The binder covers one face of a β-sheet in its target, the preprotein translocase SecA from Echinimonadaceae (the sequence may be a single domain). This surface combines a nonpolar patch with a polar rim and an exposed strand edge. The starting design, a 63-residue minibinder, pairs a short strand with that edge and rests its first and third helices on the sheet.

Target sequence: MKINLCPCGSNLKTKDCCAAIHLSAKLARHPEQLMRARYTAHATKNVAFILASWHPSTRPEDSAAIQQWNDECTWLALNVAQSRKLGSKGLVEFVALYRQGGQLKQHHEVANFKFEKGQWWYVDRTD

Starting binder sequence: VPKRIGTTVYTPEQERAIVALRDLSERLHAAGRPPRADPEFRRIARRMKRLRVSPHIAEAFAN

All structures here are computed, and calculation rather than measurement decides whether a substitution strengthens, weakens or maintains binding. Each variant is made from and compared with the parent sequence, the best design up to that point, which changes only where stated.

## Variant 1

What does I5L+A60V do to the binder's opening loop and third helix?

Result: Computed binding goes down. L5 keeps isoleucine's contacts with target H108 and E109 and adds V110. V60 presses on target A77, L78 and N79, which alanine only grazed, while binder I18 loses target L97. Valine's β-branch may suit the helix poorly, but neither substitution is tested alone.

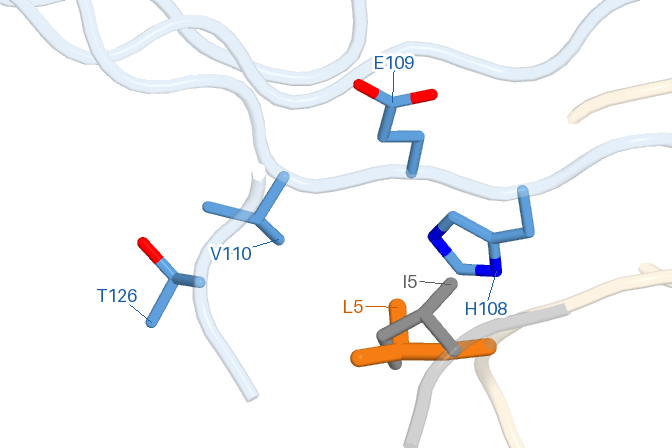
I5L beside target H108, E109 and V110, with the old side chain gray, the new one orange and target residues blue. Here and below, any dashes link polar atoms that lie close in one sampled model; a bond that most other predictions lack is treated as absent in the text.

## Variant 2

How does R4K+I5L, two conservative substitutions in the opening loop, fare?

Result: The calculation favors it, and it becomes the parent sequence. Where arginine had no lasting contact, K4 hydrogen-bonds through its backbone to target H108. L5 keeps target H108 but leaves E109, and binder E59 gains target N79. The loop may sit better, though the credit belongs to the pair.

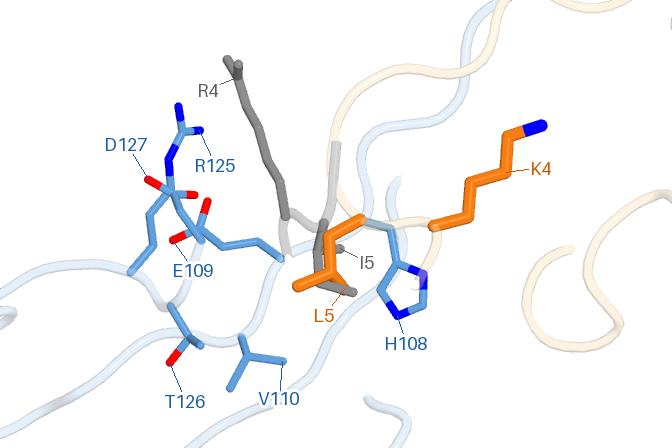
R4K+I5L near target H108, E109, V110 and R125.

## Variant 3

What follows from G6L+R22Y, just before the binder's strand and in its first helix?

Result: The modelled interface deteriorates sharply. G6 paired its backbone with target H108; L6 loses that bond, and binder K4 and L5 also leave H108 for other partners. Y22, like arginine, hardly reaches target L76. Glycine's smallness and flexibility are therefore the likelier loss.

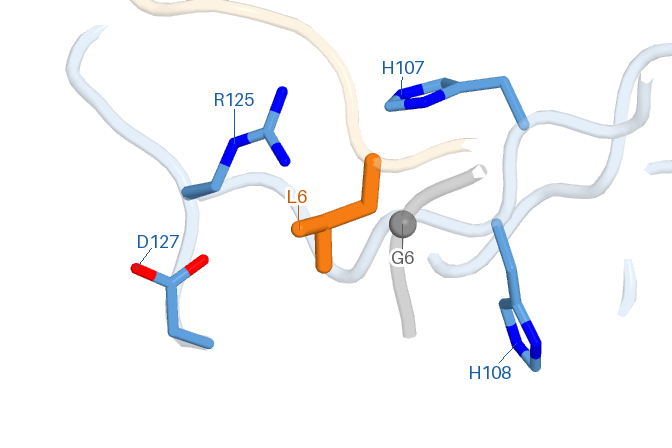
G6L among target H107, H108, R125 and D127.

## Variant 4

Does P35L+A60M, in a binder loop and the third helix, change anything?

Result: Computed binding stays about level. Binder position 35 makes no lasting contact either way. M60 extends alanine's contact with target N79 across A77, L78 and V95 to L97, but binder I18 loses target L97 and binder I57 loses target V95. Gains and losses may cancel.

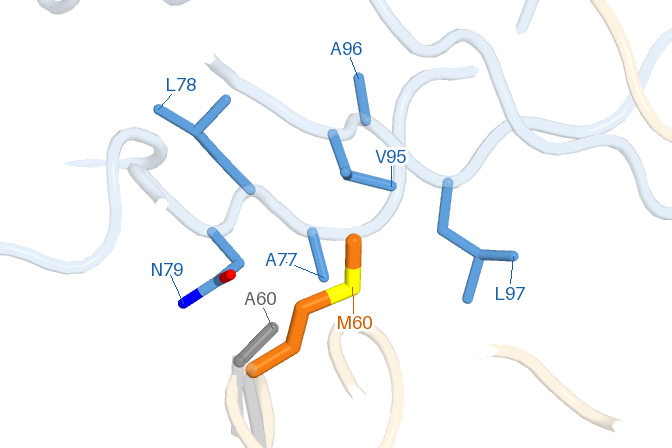
A60M beside target A77, N79, V95 and L97.

## Variant 5

What happens when T7D puts a negative charge in the binder's strand?

Result: The variant underperforms badly in silico. Threonine lay against target K105, whereas aspartate only brushes target Q106 and H108. Binder K4 and G6 both lose their hydrogen bonds to target H108. Aspartate is a poor strand former and probably unsettles the neighbouring backbone pairing.

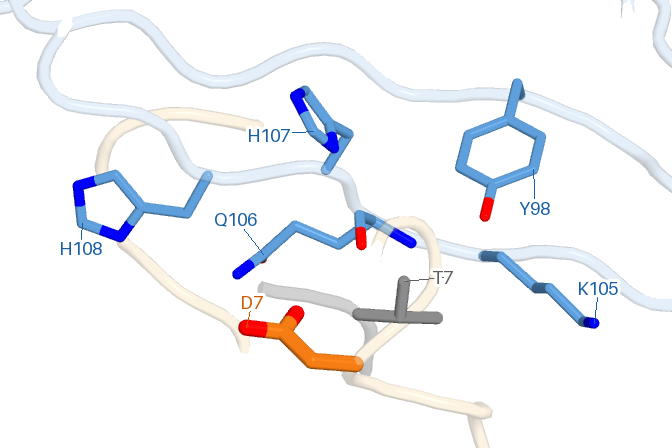
T7D beside target K105, Q106, H107 and H108.

## Variant 6

How does G6Y+E15Y, with tyrosines in the opening loop and first helix, compare?

Result: It is strongly disfavored by the calculation. In the parent sequence, G6 bonds to target H108, and E15 forms a salt bridge with target R99 and touches L104. The variant cannot be placed reliably on the target, so no new contacts are available to explain the drop.

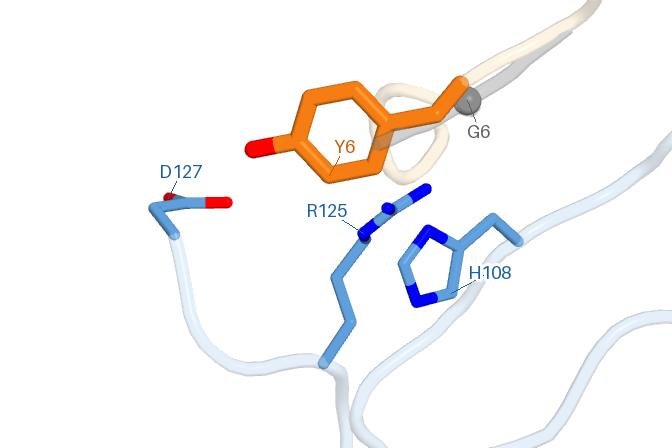
G6Y with target H108, R125 and D127.

## Variant 7

What comes of the nonpolar exchanges L5M+I18V in the opening loop and first helix?

Result: The calculation has no clear preference. M5 touches target E109 and V110 as well as leucine's partner H108, and the shorter V18 still reaches target L97 and L104. Both binder positions appear to accept some variation in hydrophobic shape.

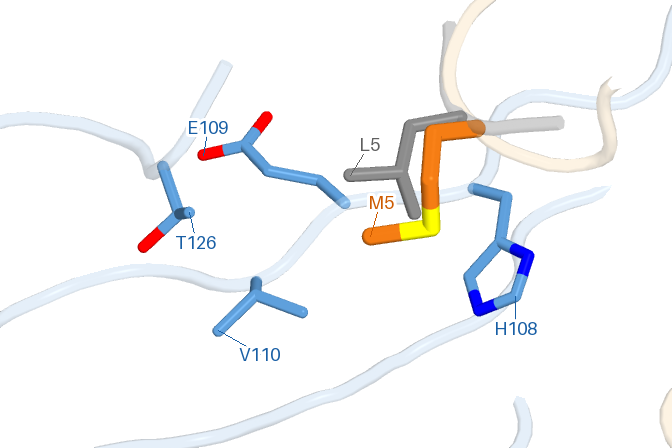
L5M beside target H108, E109 and V110.

## Variant 8

Does T11N, in the loop leading into the binder's first helix, matter?

Result: Computed binding goes up, and T11N joins the parent sequence. Neither residue holds a steady contact with the target, and some packing elsewhere is lost, so the contacts do not explain the gain. An effect on the loop's shape is one possibility.

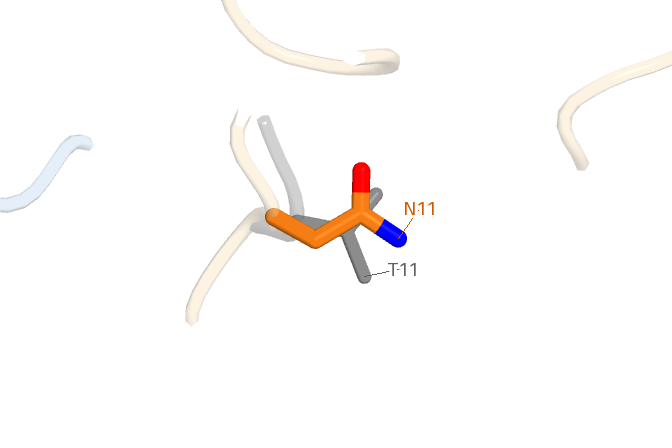
T11N, with no target residue near enough to draw.

## Variant 9

What is the effect of G6F+N63T, in the opening loop and at the binder's C-terminus?

Result: Computed binding falls steeply. F6 retains the backbone bond to target H108 and leans on H108 and R125, but binder L5 loses its hold on H108. T63 gains a backbone hydrogen bond to target N11. Every bulky replacement of binder G6 has accompanied a large decline, which suggests crowding, although none comes alone.

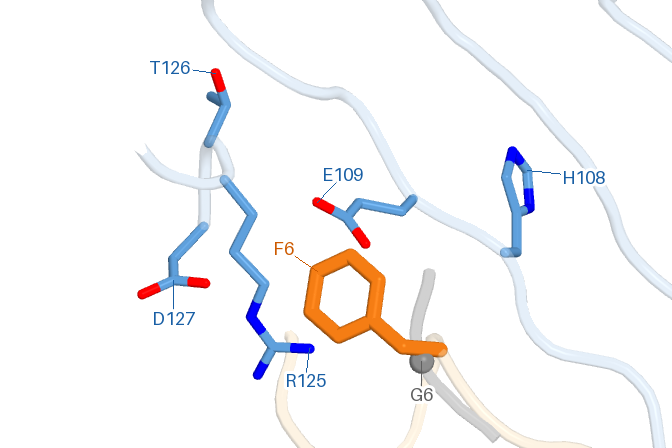
G6F beside target H108, R125 and D127.

## Variant 10

How does L5Y+Y10L, which swaps residue types across the binder's strand, perform?

Result: It roughly matches the parent sequence in silico. Y5 keeps target H108 and V110. L10 preserves the backbone bond to target L104 but gives up tyrosine's contact with L97 and hydrogen bond to Q106. A new salt bridge from binder K4 to target E93 may compensate.

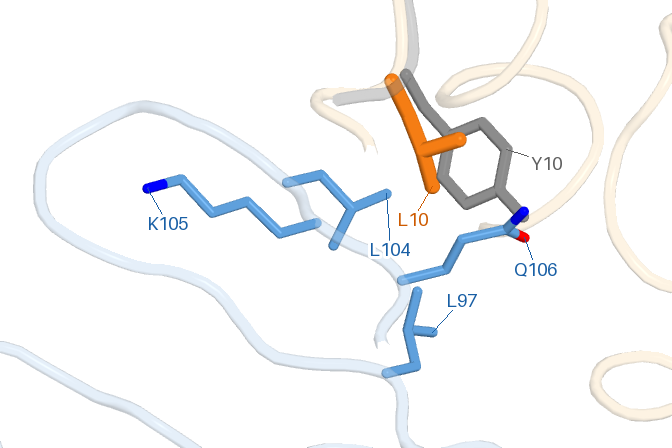
Y10L beside target L97, L104, K105 and Q106.

## Variant 11

What does the longer side chain of A30M, late in the first helix, do?

Result: The modelled interface is essentially unchanged. Alanine and methionine both merely skim target M1, so this position seems too peripheral for extra hydrophobic surface to count.

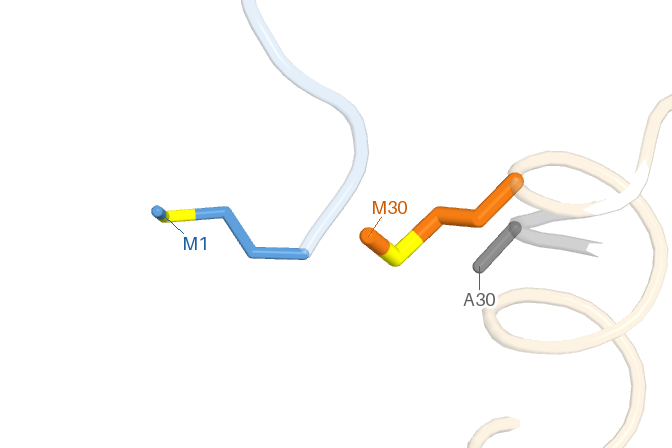
A30M near target M1.

## Variant 12

How does the third helix respond to H56I+A60S?

Result: The calculation disfavors the pair heavily. H56 hydrogen-bonded to target N79 and touched A81; isoleucine does neither, though it stays against target N79 and V95. S60 meets target N79 as alanine did, while binder E59 loses it and binder F61 loses target L97. The missing hydrogen bond may matter, as may serine's weaker helix preference.

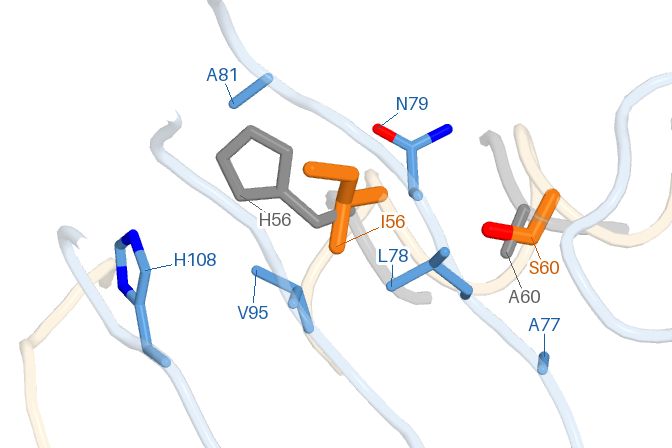
H56I+A60S beside target A77, N79, A81 and V95.

## Variant 13

What happens when Y10F+F61L removes a hydroxyl just after the strand and a ring from the third helix?

Result: The variant outperforms in silico and is the new parent sequence. F10 loses the hydrogen bond to target Q106 but lies against L97 and L104 to Q106. L61 scarcely reaches target A77 and L97, which phenylalanine covered. Meanwhile binder T8, I18 and R22 gain target Q106, L97 and L76, respectively. The pair may let the surrounding residues settle closer.

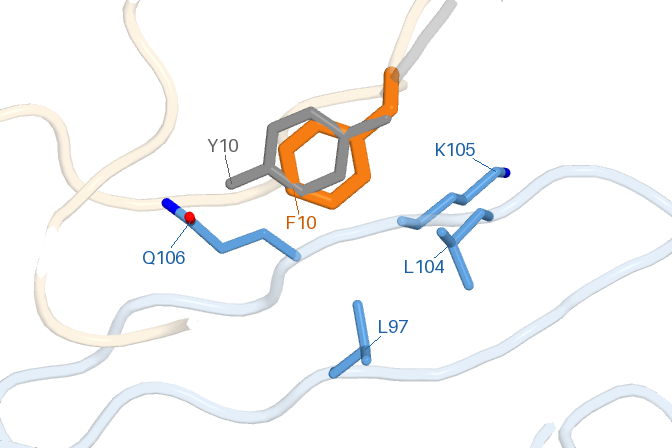
Y10F beside target L97, L104, K105 and Q106.

## Variant 14

Where does F10A+E15L, after the strand and in the first helix, lead?

Result: The modelled interface deteriorates greatly. A10 keeps only target L104 among the ring's partners, and L15 cannot form glutamate's salt bridge with target R99. The binder shifts, losing backbone bonds to target Q106 and H108. The ring, the charge or both probably steady the strand pairing.

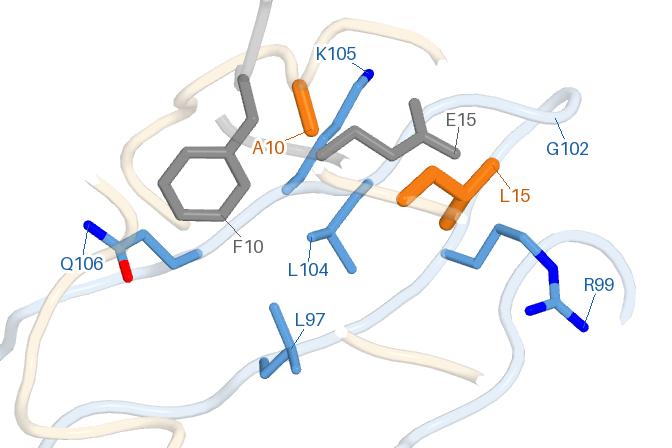
F10A+E15L near target L97, R99, L104 and Q106.

## Variant 15

How does R22E+I57T, in the first and third helices, turn out?

Result: Computed binding declines. E22 largely loses arginine's contact with target L76. T57 keeps target L97 and hydrogen-bonds to Q106 but leaves V95, and binder F10 loses its backbone bond to target L104. The new polar bond apparently does not repay the lost packing.

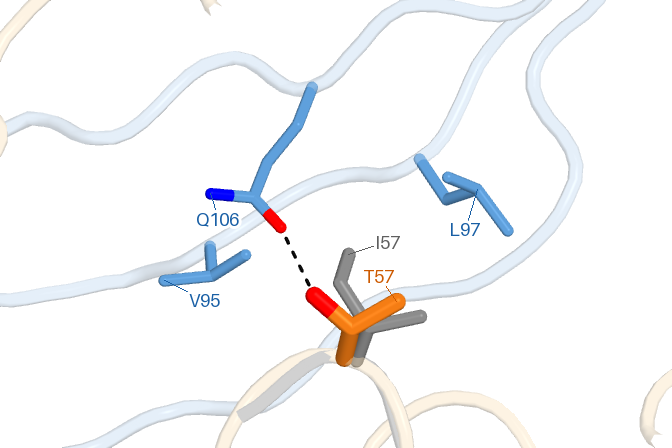
I57T beside target V95, L97 and Q106.

## Variant 16

And R22F, which trades a charge for a ring in the first helix?

Result: Computed binding holds about steady. Phenylalanine rests on target L76 as arginine did, suggesting that this contact needs carbon surface more than charge. Binder F10's backbone bond to target L104 and binder I57's contact with target V95 lapse without evident net cost.

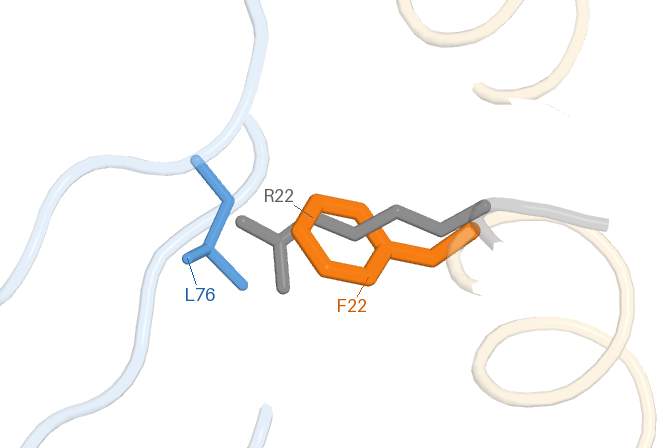
R22F beside target L76.

## Variant 17

What if I57D+E59L relocates a negative charge within the third helix?

Result: The variant underperforms by a wide margin in silico. D57 hydrogen-bonds to target Q106 but abandons V95 and L97, and L59 loses target N79. Binder I18 and R22 also lose target L97 and L76, respectively. Aspartate is costly to strip of water, so it probably suits this nonpolar patch poorly.

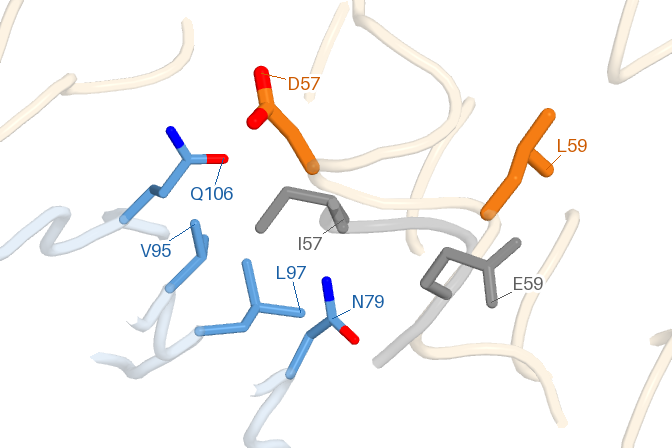
I57D+E59L near target N79, V95, L97 and Q106.

## Variant 18

What does K3R+E59K do in the opening loop and third helix?

Result: The calculation finds little difference. R3 exchanges lysine's salt bridge with target E93 and contact with H108 for contact with V110. K59 lies against target N79 as glutamate did, despite the reversed charge. Neither original side chain appears essential.

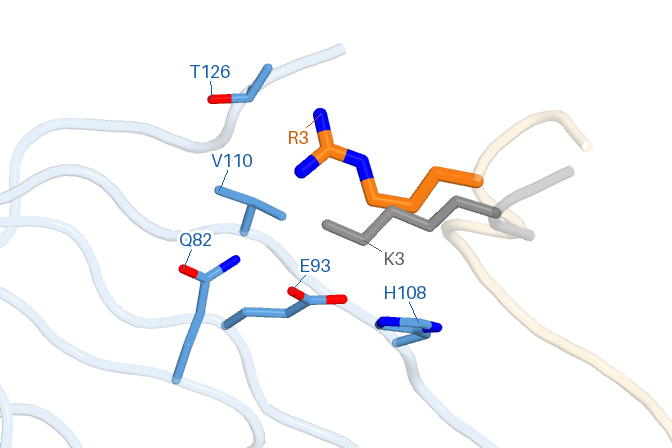
K3R near target E93, H108 and V110.

## What the target wants

The best design overall carries R4K+I5L+Y10F+T11N+F61L, and its predicted binding is far better than that of the start.

Final binder sequence: VPKKLGTTVFNPEQERAIVALRDLSERLHAAGRPPRADPEFRRIARRMKRLRVSPHIAEALAN

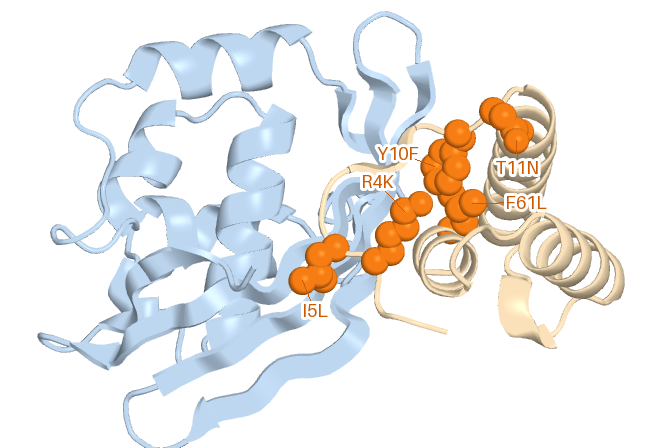
The final complex, with the target pale blue, the binder pale orange and side chains that differ from the start as orange spheres.

The predictions favor a binder whose backbone at positions 6, 8 and 10 pairs with target H108, Q106 and L104. They prefer glycine at binder position 6, threonine over aspartate at 7, and a sizeable hydrophobic residue such as phenylalanine at 10. On the sheet's face, they favor nonpolar side chains at binder positions 18 and 57, covering target V95, L97 and L104. At the rim, the favored designs keep binder E15 opposite target R99 and binder H56 opposite target N79, although neither is tested alone. Asparagine at binder position 11 is also favored, for reasons the contacts do not reveal.

The calculations argue against bulk at binder position 6, polar residues at 57, and combinations that strip away the ring at 10 with the salt bridge at 15, or remove the hydrogen bond at 56. Binder positions 3, 5, 22, 30 and 59 allow some variety, and extra contacts alone do not ensure better predicted binding.